A tryptophan lies in a loop of the target, a translation initiation factor from Oligoflexus, at a site it shares with a phenylalanine and a helix bearing two adjacent glutamates. The binder is a nanobody. All structures and effects on binding are computed, and none has been tested experimentally.

Target, possibly one domain of the protein: MADKLVYVTGKGSTRKDDKTKSWQAAAGPTKMRLEMKGRGGKTVTVLWNFPFSEEEVKALVKAIQQRSACGATLKDGRAEFQGDVKDKALAYFQEQGWKLQQAGG

Starting binder: QVQLVESGGGVVQTGDSLMLSCTVSGHTISRYNVGWFRQTPRKQREFVAAILAIADATIYGNSVKGRFTVSRDNAKNMVYLRMNSLKPEDTAVYFCAVQEGRGISARDENSYAYWGQGTQVTVSS

Structure prediction before any mutation:
């Protein structure tokens, strides 16, 4: 994650705080897969490889979460949505004109 | 030629509200992030608020969160900053700016391509 893009560019003062959690936009396209979590086999939908800023990803995660009425977390450049929200994520990305690549077959 | 013009500045009292407008010409803002920054003579320029192209999501600086609201009207190509519960510390020249490019924080002033000339807001005690 940290090797893709570290942006606090052009300010010259960005190192002063221990704000080491630097977001880096990926090259893209955004990727998606279903995963099974825990022994119960609960389905989650995972998106990663975002070619967006952290604020932009938070906004898109919230938009998909709201359409799906599900819980979601964003950590280390990965967004995890509770359940199978694959079709709703695809529809949202299509509406926006963004690529969403389904990974892992 | 892209131009941004801020308006709505003035002198107000502590606790008052004020709405700033940013009119953009020569560029369509609907697909871009638009930010508000402010400057006092003694401090570096401070991020105030931004409205993102994605879902019209809004972002606020810590010192204004809960008091200021940013919005936009894409049909008029305008962005607004509603400032409530104003304090003397809010006294500054306020600038709007357009960020082209994606994947760069809306808080990063050096990523903004087009800037207005600013409007003065003065909040009296």
């Amino acid at each position: 994650m940290a090797d893709k893009l570290v942006y606090v560019t052009g300010k010259g003062s960005t190192r002063k705080d221990d704000k080491t959690k630097s977001w880096q936009a990926a090259a893209g396209p955004t990727k998606m897969r279903l995963e099974m979590k825990g022994r119960g086999g609960k389905t989650v939908t995972v998106l990663w490889n975002f070619p967006f800023s952290e604020e932009e990803v938070k906004a898109l995660v919230k938009a998909i979460q709201q359409r799906s009425a599900c819980g979601a977390t964003l950590k280390d450049g990965r967004a995890e949505f509770q359940g199978d929200v694959k079709d709703k994520a695809l529809a949202y990305f299509q509406e926006q004109g963004w690529k969403l690549q389904q990974a892992g077959g | 030629q892209v131009q941004l013009v801020e308006s709505g500045g003035g002198v107000v009292q502590t606790g008052d509200s004020l709405m700033l407008s940013c009119t953009v010409s020569g560029h369509t803002i609907s697909r871009y992030n638009v930010g508000w920054f402010r400057q006092t003579p003694r401090k570096q320029r401070e991020f105030v608020a931004a409205i993102l192209a994605i879902a019209d999501a809004t972002i606020y600086g810590n010192s204004v969160k809960g008091r200021f609201t940013v919005s936009r009207d894409n049909a008029k190509n305008m962005v607004y900053l509603r400032m409530n519960s104003l304090k003397p510390e809010d006294t500054a020249v306020y600038f709007c700016a357009v960020q082209e490019g994606r994947g760069i924080s809306a808080r990063d002033e050096n990523s903004y391509a087009y800037w207005g000339q600013g409007t003065q807001v003065t909040v009296s005690s």

Numbering is sequential along each chain, with no antibody scheme. Initially, binder Asn33 (CDR1) and Gly103 (CDR3) hydrogen-bond to target Glu56, while binder Ile54 (CDR2) rests on a largely hydrophobic patch that includes target Trp98. Each round edits the working design, the best so far.

## Round 1

Binder Ser105, in CDR3, hydrogen-bonds to target Glu55. Gain, loss or no change from S105F?

Result: A large predicted loss. The complex cannot be modeled reliably, which suggests that serine's particular size and polarity suit this spot. Ser105 stays.

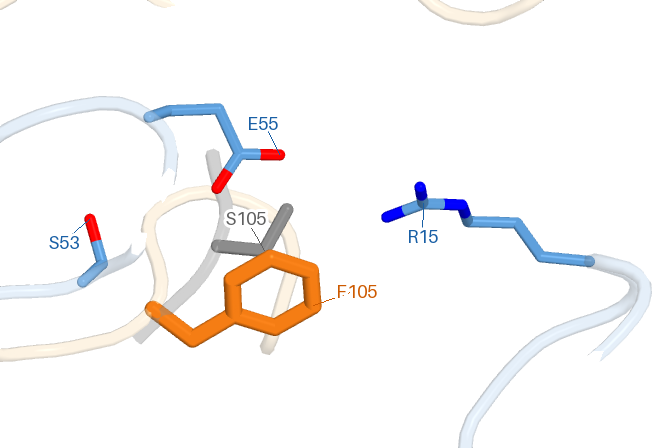
S105F near target Arg15, Ser53 and Glu55, with the old side chain gray, the new one orange and target residues blue. In every panel, a dashed line is a polar contact in that particular model; the text follows the consensus of the predictions, so the two can differ.

## Round 2

Binder Arg107, in CDR3, forms a salt bridge with target Glu55. True or false: the R107Y variant binds less tightly than the working design.

Result: False; it is predicted to bind more tightly, and R107Y is kept. The binder shifts, Tyr107 lies against Glu55, and binder Ala106 gains both packing and a backbone hydrogen bond with that glutamate. These probably outweigh the salt bridge, since exposed charge pairs compete with water.

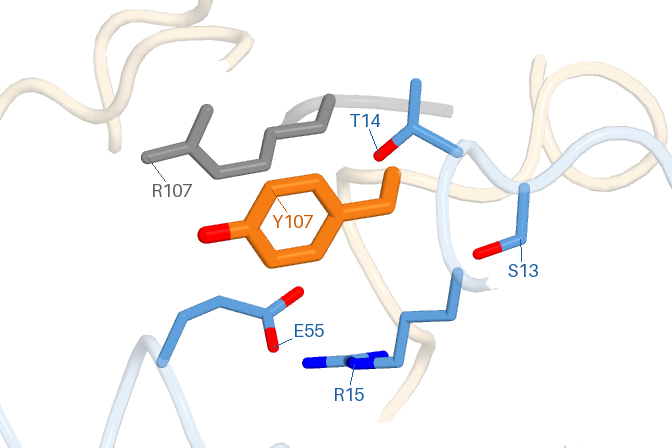
R107Y with target Ser13, Thr14, Arg15 and Glu55.

## Round 3

Binder Ile59 (CDR2) and Tyr107 both rest against target Glu55. Would I59L/Y107H make the binder better?

Result: Probably not; it looks far worse and is dropped. Leu59 maintains its contact, but His107 only grazes Glu55, and binder Ala106 loses its hold there. The smaller ring may support the loop poorly, though neither edit is tested alone.

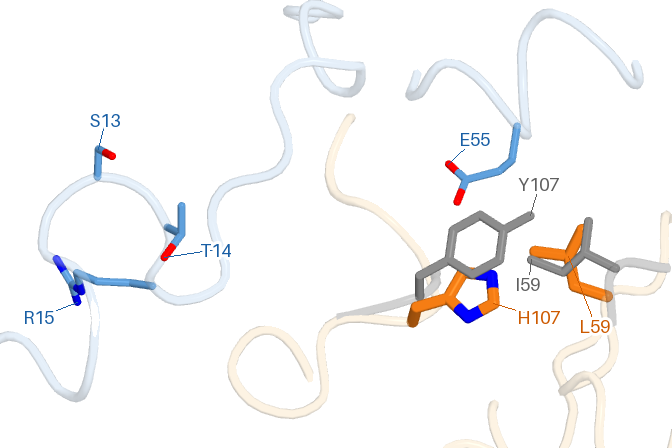
I59L/Y107H with target Ser13, Thr14, Arg15 and Glu55.

## Round 4

Binder Asp108, in CDR3, makes no lasting target contact. Is D108L harmful or helpful to the complex?

Result: Very harmful in the model, so Asp108 stays. Leucine finds no stable partner either, and binder Ala106 stops packing against target Glu55 as the binder moves. Aspartate may help shape the loop.

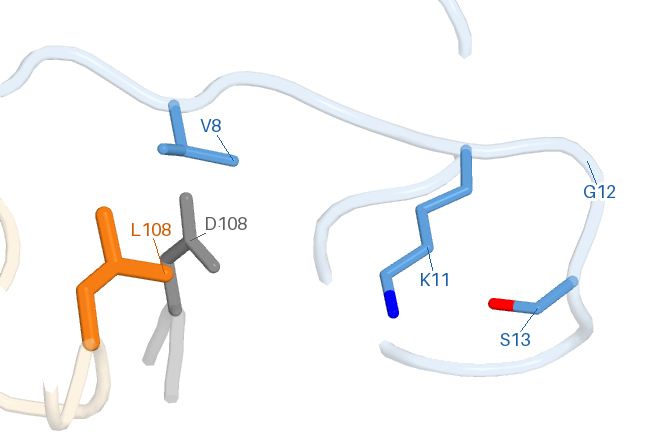
D108L with target Val8, Lys11, Gly12 and Ser13.

## Round 5

Binder Ser105 hydrogen-bonds to target Glu55, and Tyr107 leans on it. Can S105Q/Y107I be regarded as beneficial for engaging the target?

Result: No, it is predicted to be strongly detrimental and is discarded. No dependable binding arrangement emerges. A longer polar side chain and a branched replacement for the ring could each disturb the fit around Glu55.

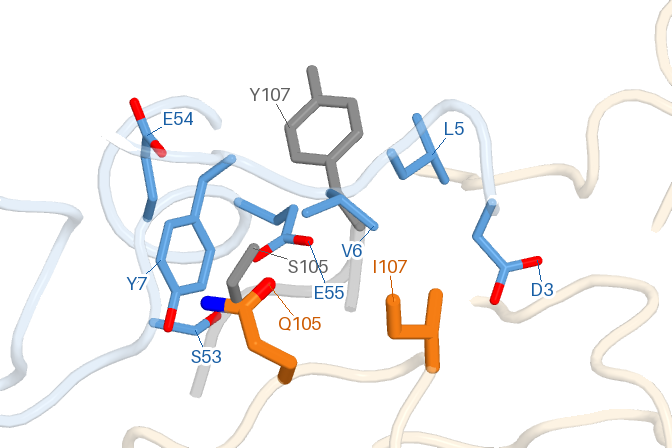
S105Q/Y107I with target residues including Tyr7, Ser53, Glu54 and Glu55.

## Round 6

In CDR3, binder Ala106 meets target Glu55 through packing and a backbone hydrogen bond, while Glu109 has no regular target partner. Suppose someone swapped in A106P/E109P. Would that be an upgrade?

Result: No, a predicted downgrade, and the pair is dropped. Pro106 still touches Glu55, but the hydrogen bonds from binder positions 105 and 106 disappear. Proline lacks a backbone NH, making A106P the likelier cause.

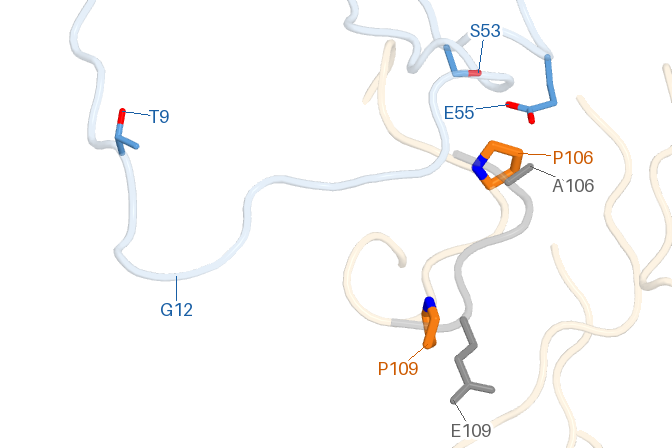
A106P/E109P with target Thr9, Gly12, Ser53 and Glu55.

## Round 7

Binder Asn33 hydrogen-bonds to target Glu56, and binder Ile54 nestles among target Phe52, Glu56, Ala59, Leu60 and Trp98. Gain, loss or no change from N33D/I54V?

Result: A large computed loss, with no credible docking, so neither edit is kept. Aspartate could repel Glu56, and valine would fill less of the hydrophobic patch. Either or both may be responsible.

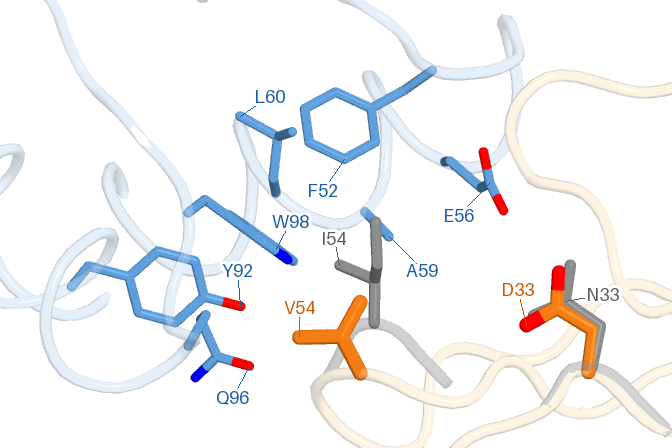
N33D/I54V laid onto the earlier pose, with target residues including Phe52, Glu56, Leu60 and Trp98.

## Round 8

The backbone of binder Gly103 hydrogen-bonds to target Glu56; binder Glu109 lacks a consistent contact. True or false: the G103V/E109Y variant binds less tightly than the working design.

Result: True, it is predicted to bind far less tightly and is set aside. Its placement is uncertain. Valine may crowd the backbone's approach to Glu56, although E109Y could contribute.

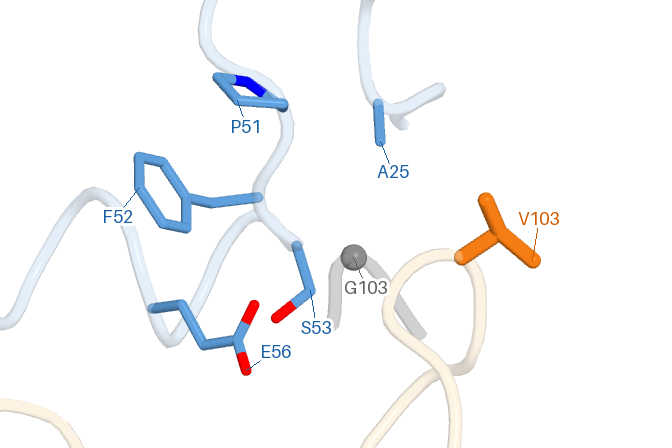
G103V laid onto the earlier pose, with target Ala25, Pro51, Phe52, Ser53 and Glu56.

## Round 9

Binder Asp56 (CDR2) has no persistent target contact, and Arg102 (CDR3) lies against target Phe52. Would D56G/R102W make the binder better?

Result: Probably, yes, and both edits are carried forward. Trp102 contacts target Phe52, Glu56 and Trp98, although binder Leu52 slips off Glu56. Binder Gly56 remains unengaged. A broad indole ring against the target's aromatic residues is the likely benefit, but this round cannot separate the edits.

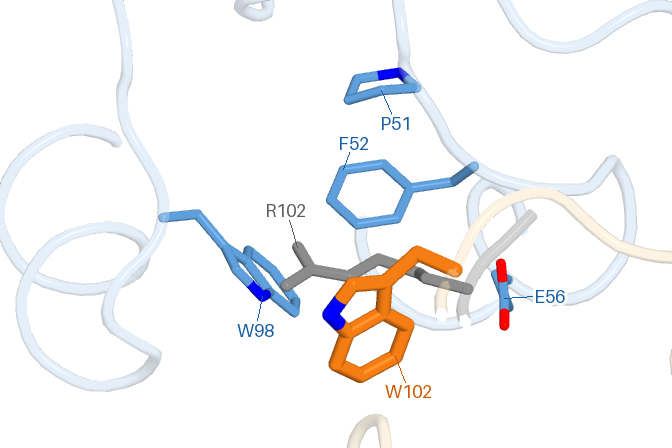
R102W with target Pro51, Phe52, Glu56 and Trp98.

## Round 10

Binder Ala57 (CDR2) just brushes target Ala59, while binder Asp108 holds no steady contact. Is A57P/D108V harmful or helpful to the complex?

Result: Very harmful by prediction, and not adopted. The model cannot place the binder with confidence. Proline may distort CDR2, and D108V echoes the earlier trade of this aspartate for a hydrophobic residue.

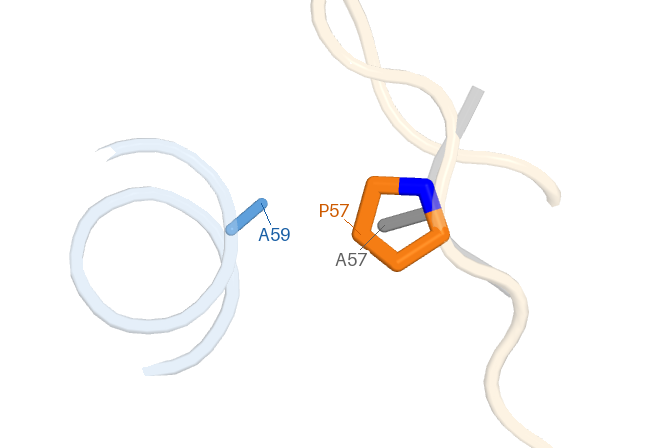
A57P laid onto the earlier pose, with target Ala59.

## Round 11

In CDR3, binder Gly101 grazes target Glu56, and binder Ser105 now only skims target Ser53 and Glu55. Can G101T/S105G be regarded as beneficial?

Result: No, it is modeled as strongly detrimental and is dropped. Thr101 has no stable contact, while Gly105 retains the light ones. Binder Leu52 regains Glu56, but Ala106 loses both interactions with Glu55. Moving a glycine changes where a loop bends easily, which may displace Ala106.

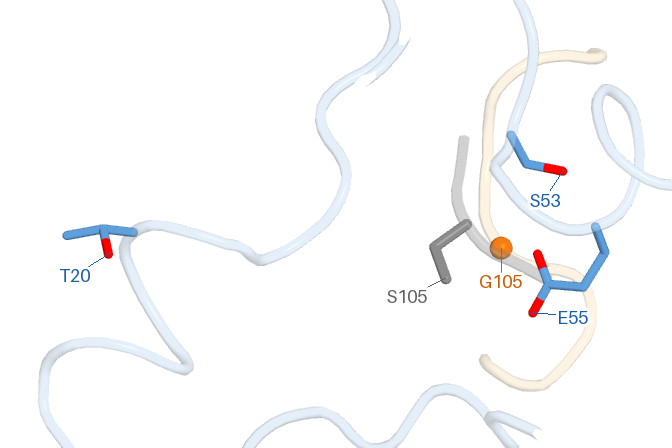
S105G with target Thr20, Ser53 and Glu55.

## Round 12

Binder Gly103 still bonds to target Glu56 through its backbone. Suppose someone swapped in G103R. Would that be an upgrade for binding?

Result: No, a steep predicted downgrade, so glycine stays. No trustworthy complex emerges, despite arginine's complementary charge. As with valine, the position probably lacks room for a side chain or needs glycine's backbone angles.

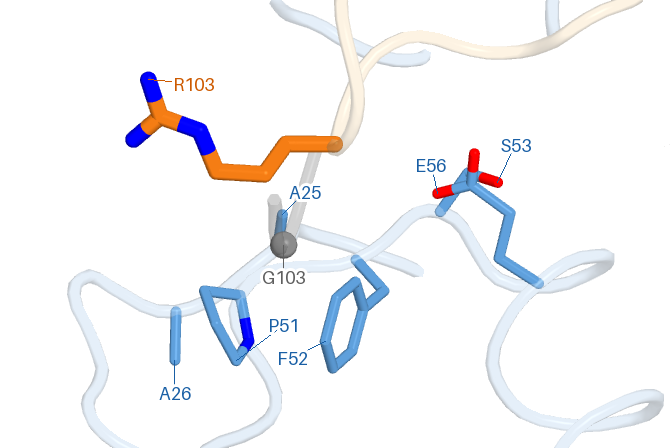
G103R with target residues including Pro51, Phe52, Ser53 and Glu56.

## Round 13

Binder Ile59 presses on target Glu55, and binder Ser105 lightly touches target Ser53 and Glu55. Gain, loss or no change from I59P/S105P?

Result: A large predicted loss, and the working design stands. The binding geometry is unresolved. Prolines restrict the backbone and could deform either of the segments facing Glu55.

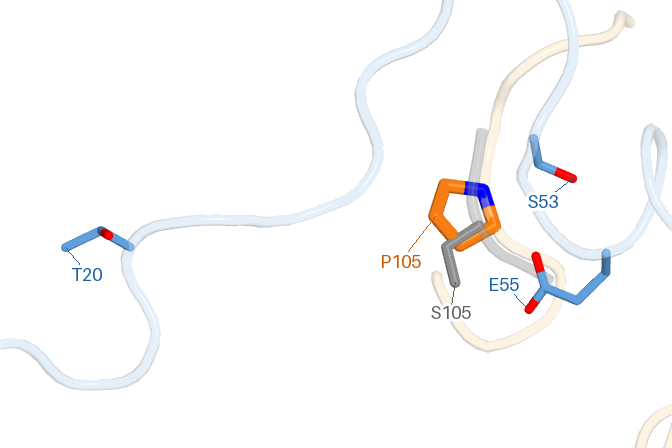
S105P with target Thr20, Ser53 and Glu55.

## Round 14

Binder Ser105 remains in glancing contact with target Ser53 and Glu55. True or false: the S105I variant binds less tightly than the working design.

Result: True, its expected binding is far weaker, and serine is retained. The variant has no convincing placement. Since serine's own contacts are now slight, its value may lie in the loop shape it permits.

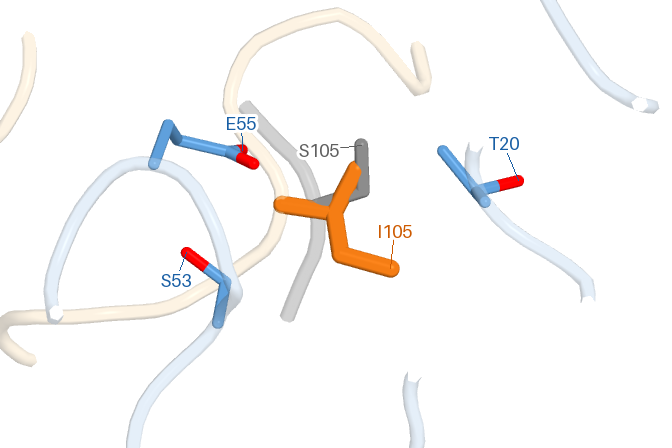
S105I laid onto the earlier pose, with target Thr20, Ser53 and Glu55.

## Round 15

Binder Trp102 spans target Phe52, Glu56 and Trp98. Would W102R make the binder better?

Result: Probably not; it looks worse, so Trp102 stays. Arginine reaches Phe52 and Glu56 but misses Trp98, while binder Ile54 picks up Phe52. With binder Gly56 unchanged, this reversal isolates a benefit of tryptophan, plausibly its aromatic packing against Trp98.

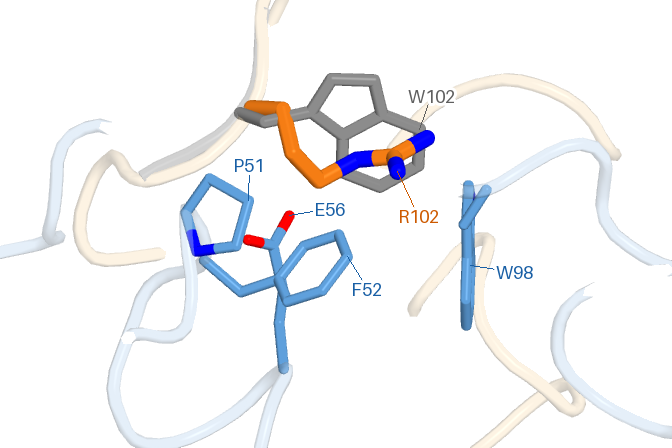
W102R, the old binder laid onto the new pose, with target Pro51, Phe52, Glu56 and Trp98.

## Round 16

Binder Ile104 (CDR3) skims target Ser53, Glu55 and Glu56; binder Glu109 has no lasting contact. Is I104R/E109P harmful or helpful to the complex?

Result: Helpful in the model, and both edits are kept. The binder shifts, yet Arg104 makes the same faint contacts and Pro109 gains none, so contacts do not explain the gain. A more positive loop may suit the glutamates, or proline may stiffen it. Pro109's presence here also strengthens the suspicion of A106P in round 6.

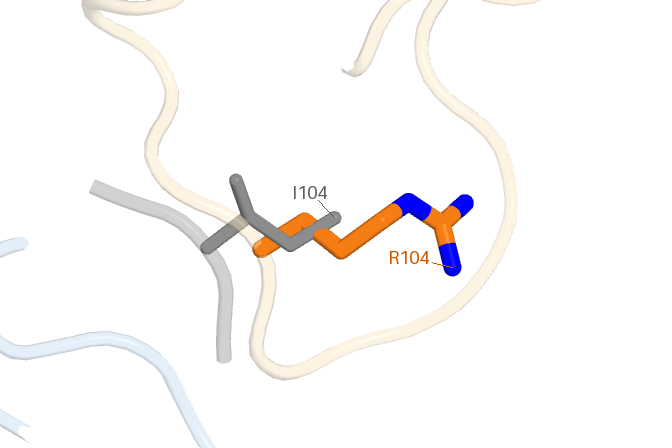
I104R, with no target residue close enough to be drawn.

## Round 17

Binder Ile59 now only brushes target Glu55, and binder Ser105 grazes target Ser53 and Glu55. Can I59R/S105R be regarded as beneficial?

Result: No, it is predicted to be strongly detrimental and is discarded. No reliable complex is found. Poor fit of one or both long side chains probably outweighs any attraction to Glu55.

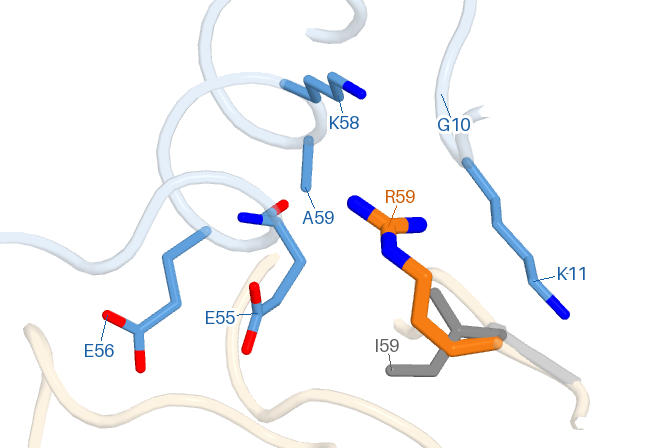
I59R laid onto the earlier pose, with target residues including Lys11, Glu55, Glu56 and Lys58.

## The final design

The best design comes from round 16 and carries D56G/R102W/I104R/R107Y/E109P. It is predicted to be far better than the start, with a confidently modeled interface.

Final binder: QVQLVESGGGVVQTGDSLMLSCTVSGHTISRYNVGWFRQTPRKQREFVAAILAIAGATIYGNSVKGRFTVSRDNAKNMVYLRMNSLKPEDTAVYFCAVQEGWGRSAYDPNSYAYWGQGTQVTVSS

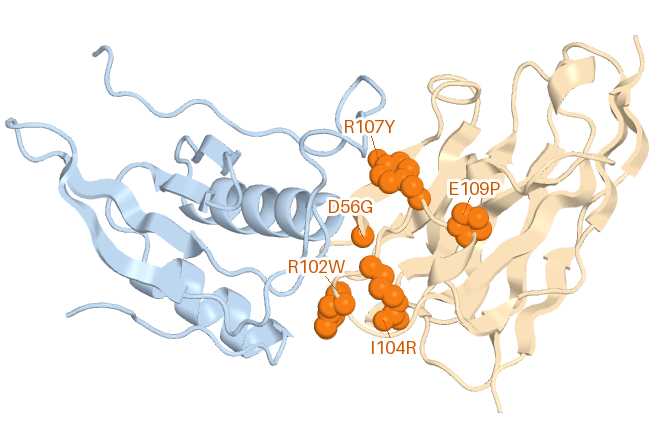
The whole final complex, target pale blue and binder pale orange, with side chains that differ from the start as orange spheres.

## What this target wants

The predictions favor neutral groups fitted closely around the target's two glutamates. Glu56 takes hydrogen bonds from binder Asn33 and the backbone of Gly103. Glu55 takes one from the backbone of binder Ala106, with packing from that alanine, Leu52 and the aromatic Tyr107. On the target's hydrophobic patch, the favored design sets a branched side chain, Ile54, against Ala59, Leu60 and Trp98, and a large aromatic one, Trp102, against Phe52 and Trp98.

The predictions also favor keeping binder Gly103, Ser105 and Asp108, since every variant replacing one fares far worse. Proline at binder position 106 and an acid at 33 look best avoided, though each is tested only in a pair. Positive charge alone is no recipe: arginine appears in an improved design at 104, but loses to aromatic residues at 102 and 107 and to glycine at 103.